Target, the bacterial tellurite resistance protein TehB: MHRVTLPDGLVEGRTTPWFTSDTVPSRLLNDHSTTCWAALRVAAGTVHFTESEGESPRNLVVSAGGDLIIVPHVKHSVSFSDDVEFAITMYVTPGNDTSLDQPAFADD

Starting minibinder: RRRLRELLDALSSSPRLEAFLERAARRYLENGGSYRWRREALEEFTREVLRSLPPEEQERNREPIFWEIEFAFQQELAEQEAAQ

Predicted complex (target, then binder):
Amino acid sequence: MHRVTLPDGLVEGRTTPWFTSDTVPSRLLNDHSTTCWAALRVAAGTVHFTESEGESPRNLVVSAGGDLIIVPHVKHSVSFSDDVEFAITMYVTPGNDTSLDQPAFADD
Amino acid sequence: RRRLRELLDALSSSPRLEAFLERAARRYLENGGSYRWRREALEEFTREVLRSLPPEEQERNREPIFWEIEFAFQQELAEQEAAQ
Repeated sequence: MHRVTLPDGLVEGRTTPWFTSDTVPSRLLNDHSTTCWAALRVAAGTVHFTESEGESPRNLVVSAGGDLIIVPHVKHSVSFSDDVEFAITMYVTPGNDTSLDQPAFADD
Repeated sequence: RRRLRELLDALSSSPRLEAFLERAARRYLENGGSYRWRREALEEFTREVLRSLPPEEQERNREPIFWEIEFAFQQELAEQEAAQ
């Protein structure tokens, strides 16, 4: 199994809050896909990342200080240790609508 | 803690969310993919979900509920793109 890296030419879009076991979206725990490249970064605990499709589906275990790259349109799921803290950064093409870069509920 | 987890689980599987996502993703694709429109639609739905909670819980749960809806929207969008 080989390491996946971000394509050249993408820039950072929005980053999620640091998720914990209590705040992680339930959708991520089940098989799902996304529309953009993303990086999942682990600050505490351990994340288990499982792809369910593709020619060489990945099964990764990432501990604090590590990261992994999420491929668009490839179904996957995550599980994690009780003490997990992780965040996801979406990556976009330069010059796209940058509304994804703005914090949700900026005035609230 | 367990209350928030239960809320997110229920929201993720709710018919109300699924109906919203199907319509919102379809309109997003039909309208050329405006991220501003997308964000505003998801924020509005988030406020509707929050209104069913006690006021003291609304602020603390706003961000987790928004991200549940956002990732659900991404999945619905990916599914609609694949079906075209």

All structures and binding effects here were computed, and none were measured.

## Mutant 1: R5M, S12D, R62L

In the starting design, the first reference, binder R5 hydrogen-bonded to target S26 and the backbone of S21, D22 and V24. Binder S12 made a backbone bond to target R27, and R62 touched target F105 and D108. For binding, these mutations were predicted to be very harmful. D12 paired with R27 and L62 kept F105, but M5 held nothing steadily. Methionine cannot reproduce arginine's hydrogen bonds, a likely cost.

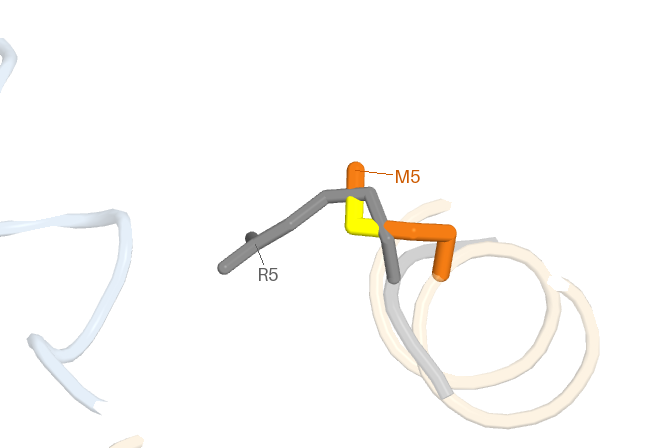
R5M, with the old binder laid onto the new pose and no target residue near enough to draw; close-ups show old side chains gray, new ones orange and target residues blue. In every panel, a dashed line is a polar contact in that particular model; the text goes by what most predictions agree on, which may be fewer bonds.

## Mutant 2: E43Q, E70Q, Q75Y

Binder E43 bonded to the backbone of target F105, E70 paired with target R14, and Q75 touched target H32. Our model estimated that the mutations greatly diminished binding. Y75 gained target R27 and L28, while Q43 shifted to A104 and Q70 to L100. Extra packing apparently could not replace the acids' polar contacts.

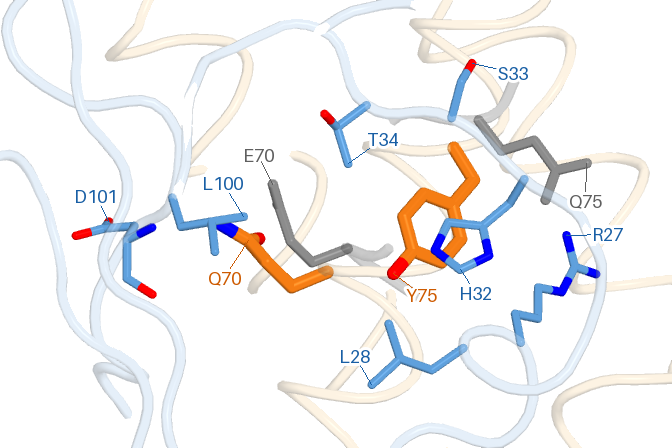
Q75Y and E70Q with target R27, L28, H32 and L100.

## Mutant 3: L4K, L8D

Both binder leucines, in helix 1, rested on target T23. The modelled interaction suffered badly. K4 and D8 only grazed the target, and binder R5 lost several bonds. Charged side chains probably removed the nonpolar support that seated this helix.

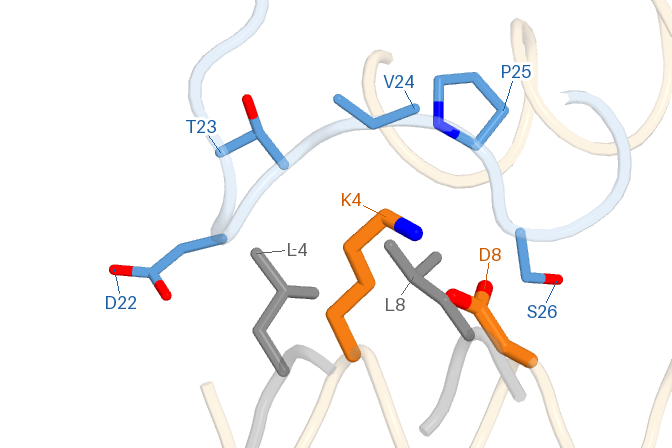
L4K and L8D beside target D22 through S26.

## Mutant 4: R1K, L17W, R36S

Binder R1 touched target D22, L17 grazed target R27, and R36 made a backbone bond to target S99. The mutant was flagged for a large predicted affinity loss. K1 and W17 behaved like their predecessors, but S36 lost contact and helix 1 loosened. Why a backbone bond depended on these side chains was unclear.

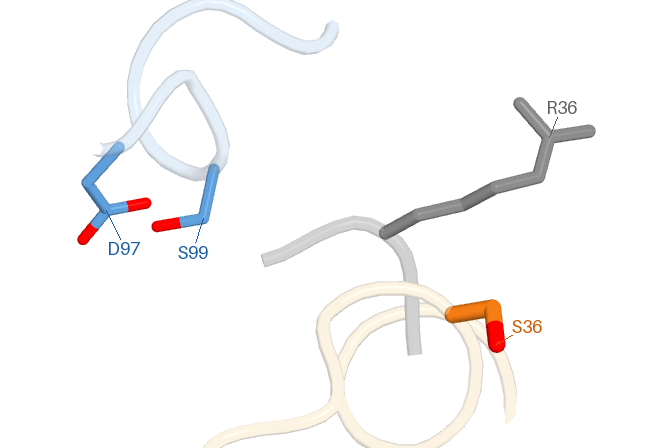
R36S with target D97 and S99.

## Mutant 5: A72L, Q74R

In helix 4, binder A72 lay against target R27 and Q74 against target T34. The computed effect was unfavorable for binding. L72 kept R27, and R74 reached target M90 and D101. Despite that new salt bridge, helix 1 lost contacts, perhaps because the larger residues shifted the binder.

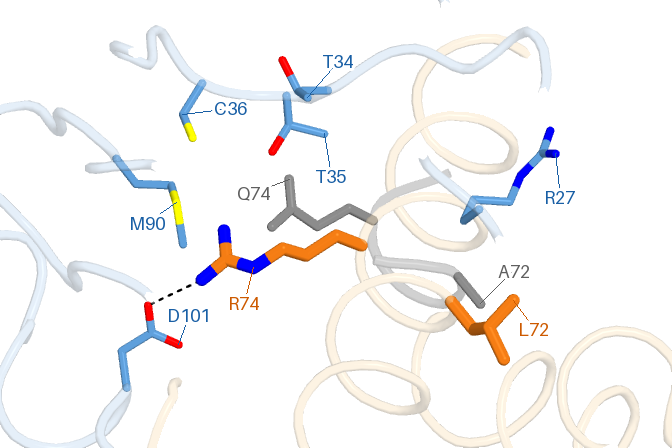
Q74R and A72L with target R27, T34, M90 and D101.

## Mutant 6: F71M, A78R

Binder F71 nestled among target T16, F19, P25, L28 and I88, while A78 skimmed target S33 to T35 and H73. Against the reference, the predicted effect was a large reduction in binding. R78 reached S33 and T35, but M71 retained only P25. The largely hydrophobic pocket probably needed a broad ring to fill it.

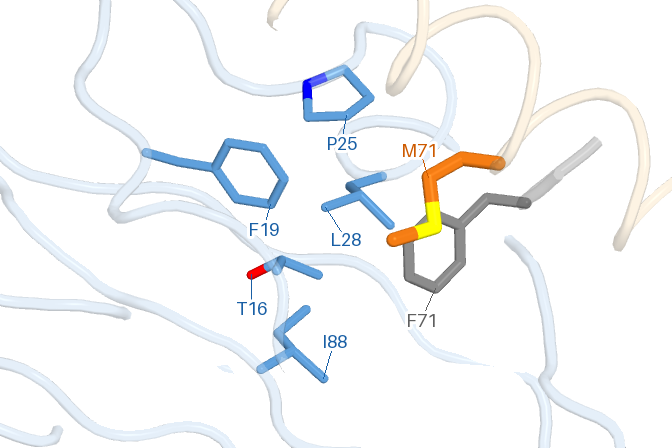
F71M with target T16, F19, P25, L28 and I88.

## Mutant 7: E43L, R47H, A72L

Binder E43 and R47, in helix 3, held target F105, and A72 touched target R27. These mutations were predicted to harm binding severely. L72 stayed on R27, but L43 and H47 both lost contact. A weaker hold on F105 was a plausible cause.

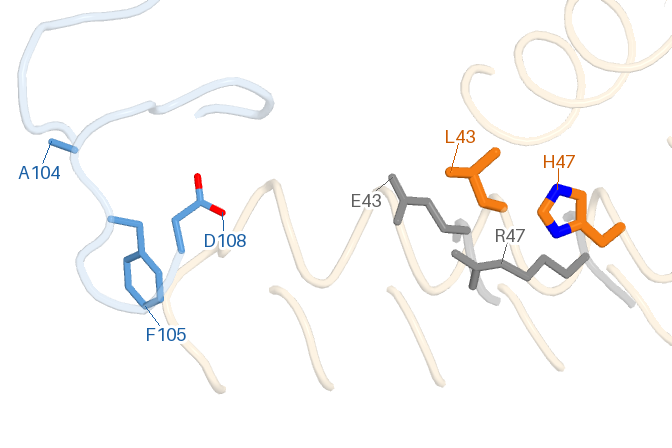
E43L and R47H with target A104, F105 and D108.

## Mutant 8: L17K, A72K

Binder A72 touched target R27, which L17 only brushed. Our model estimated sharply diminished binding. K17 had no lasting contact and K72 scarcely reached R27. Lysines near an arginine may have been repelled, though leucine's showing at 72 suggested size could also matter.

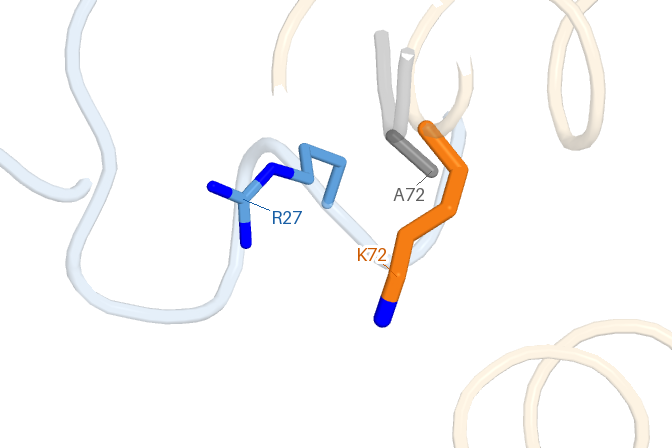
A72K beside target R27.

## Mutant 9: L8V, E43F, E81R

Binder L8 touched target T23, E43 held target F105, and E81 met target H73. The predicted interaction suffered greatly. The mutant could not be placed reliably, so its contacts were unknown. Like the earlier replacements at 43, phenylalanine removed a carboxylate suited to bonding with backbone, but its share of the loss was uncertain.

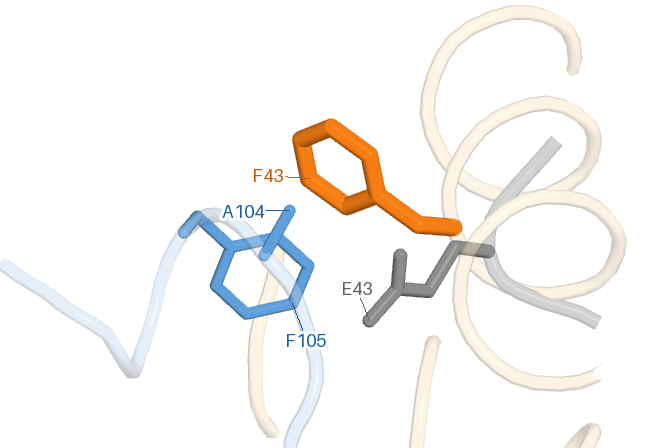
E43F with target A104 and F105.

## Mutant 10: R38Q, L77F

Binder R38 had no stable partner, and L77 leaned on target T35. The flag here was a predicted affinity loss. Q38 stayed clear and F77 kept T35, so local contacts explained little. Elsewhere, binder Y35, R62 and Q74 each lost an interaction.

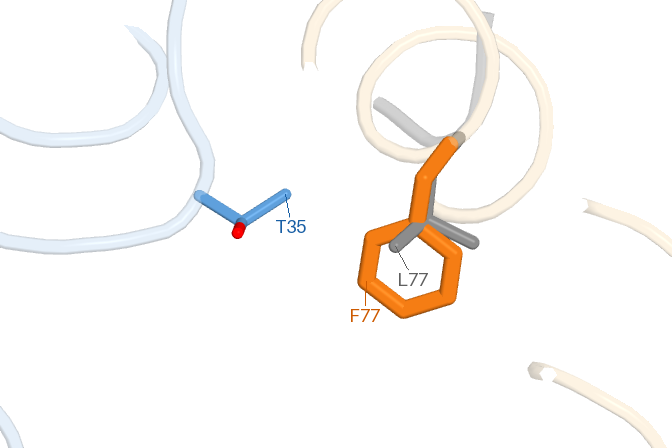
L77F beside target T35.

## Mutant 11: L4F, E68L, L77M

Binder L4 touched target T23, L77 touched target T35, and E68 bonded to the backbone of target S26 and R27. The computed effect on binding was strongly unfavorable. No dependable pose emerged. Leucine cannot accept hydrogen bonds from that loop, which made E68L a suspect.

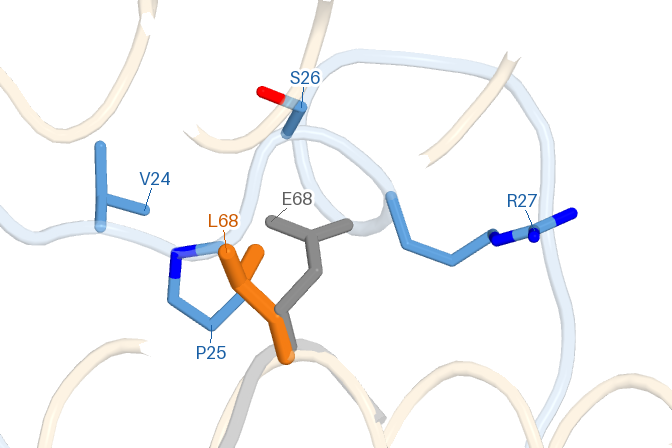
E68L, laid onto the earlier design's pose, with target V24 through R27.

## Mutant 12: E70F, Q75D

Binder E70 formed a salt bridge with target R14, and Q75 lay against target H32. Judged against the reference, the predicted effect on binding was an improvement. F70 settled on target M90. D75 paired with target R27 and K75 and bonded to the S33 backbone, while binder E79 also paired with K75. An acid probably suited this basic patch, and a ring the methionine, though neither was tested alone. The R14 bridge, also lost in mutant 2, was evidently dispensable here. This mutant became the reference.

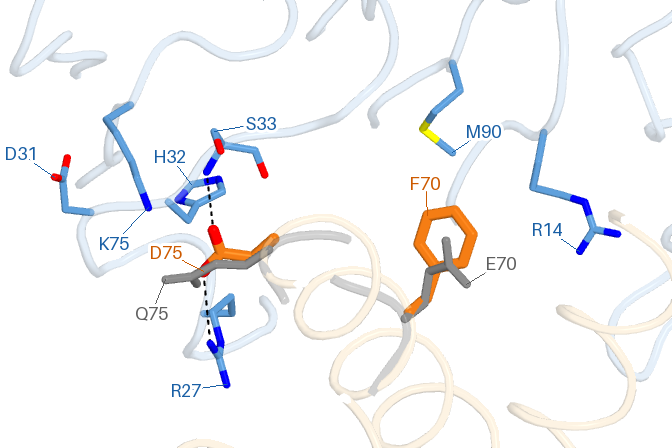
Q75D and E70F with target R14, R27, H32, S33, K75 and M90.

## Mutant 13: R2S, Y35E, F66Y

In the new reference, binder R2 had no steady partner, Y35 touched target N96, and F66 covered target A104 and F105. The mutations were predicted to benefit binding. S2 hydrogen-bonded to target D22, E35 made backbone bonds to target D97 and S99, and Y66 kept its packing. Binder Q74 also gained a bond to target T34. The added polar contacts may have steadied the interface, and all three mutations were carried forward.

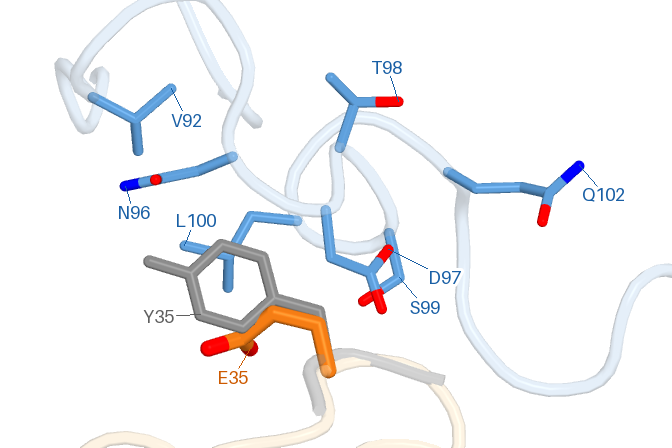
Y35E with target N96, D97, S99 and their neighbors.

## Mutant 14: R39K, Y66N, D75F

Binder R39 skimmed the target around Q102, Y66 covered target A104 and F105, and D75 paired with target R27. Our model estimated that binding fell steeply. K39 remained marginal, N66 lost contact, and F75 merely rested on R27. Losing both the ring over F105 and the salt bridge likely weakened two separate sites.

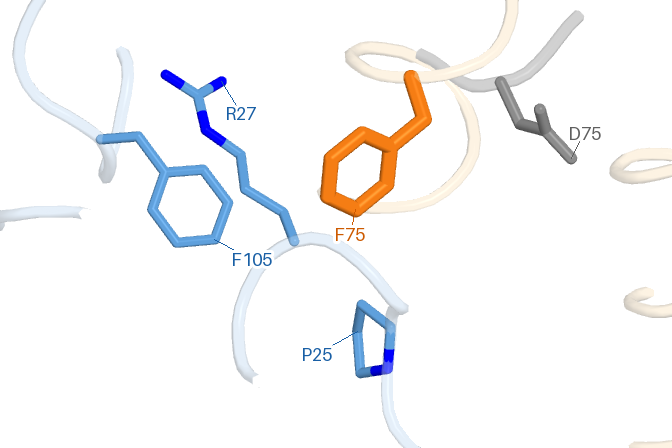
D75F, with the old binder laid onto the new pose, and target P25, R27 and F105.

## Mutant 15: R47H, E68R, L77Y

Binder R47 touched target F105, E68 gripped the backbone of target S26 and R27, and L77 met target T35. The modelled interaction suffered heavily. As in mutant 11, which also changed 68 and 77, no trustworthy pose was found. Arginine at 68 would remove the hydrogen-bond acceptor and could repel R27.

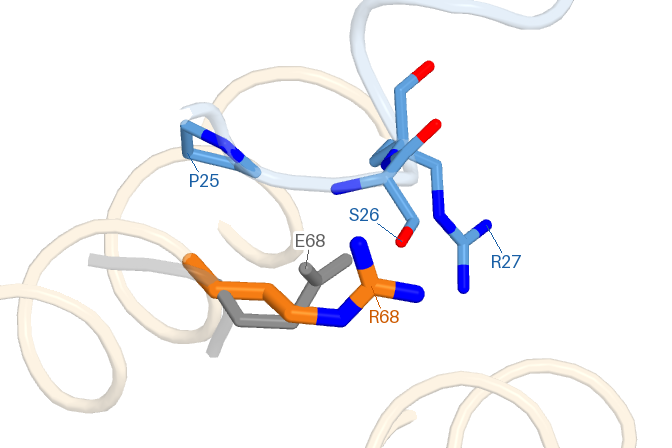
E68R, laid onto the earlier design's pose, with target P25, S26 and R27.

## Mutant 16: S2R, L53M, Y66F

Binder S2 bonded to target D22, L53 made no steady contact, and Y66 covered target A104 and F105. This mutant was flagged for a predicted affinity loss. F66 packed as before and M53 stayed clear, but R2 lost D22 and binder Q74 lost target T34. Serine, tyrosine or both therefore probably contributed to mutant 13's gain, although L53M clouded the comparison.

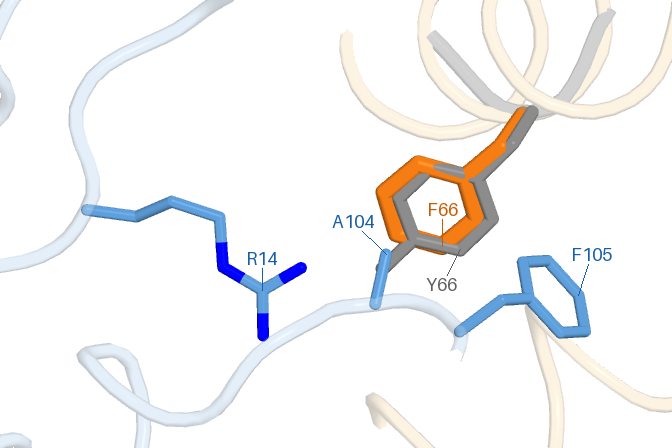
Y66F with target R14, A104 and F105.

## What the predictions favor

Mutant 13 was the best design, with a confidently modelled interface and far better predicted binding than the start. It carried R2S, Y35E, F66Y, E70F and Q75D.

Final sequence: RSRLRELLDALSSSPRLEAFLERAARRYLENGGSERWRREALEEFTREVLRSLPPEEQERNREPIYWEIFFAFQDELAEQEAAQ

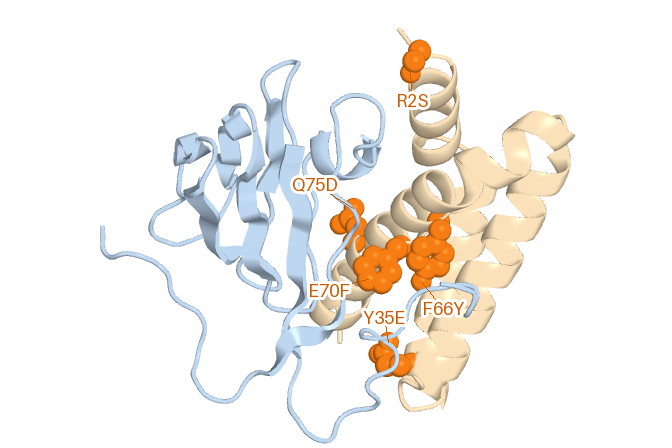
The final complex, with the target pale blue, the binder pale orange and side chains changed from the start as orange spheres.

Mutations always came in groups, so preferences at single positions remained inferences. The predictions favored an aromatic core on binder helix 4: F71 in the pocket around target F19, the never-mutated W67 across target P17 and M90, F70 on M90, and Y66 over target F105.

Around that core, they favored binder acids: E68 for the target S26 and R27 backbone, D75 for target R27, and E43 for the F105 backbone. Helix 1 fared best with R5 bonding to the target S21 to S26 loop, leucines at 4 and 8 on T23, and serine just ahead of it near D22.

The predictions argued against charging those leucines, removing the rings at 66 or 71, replacing E43 or E68, enlarging A72, or putting rings at 75 or 77. New contacts rarely helped when established ones were lost elsewhere.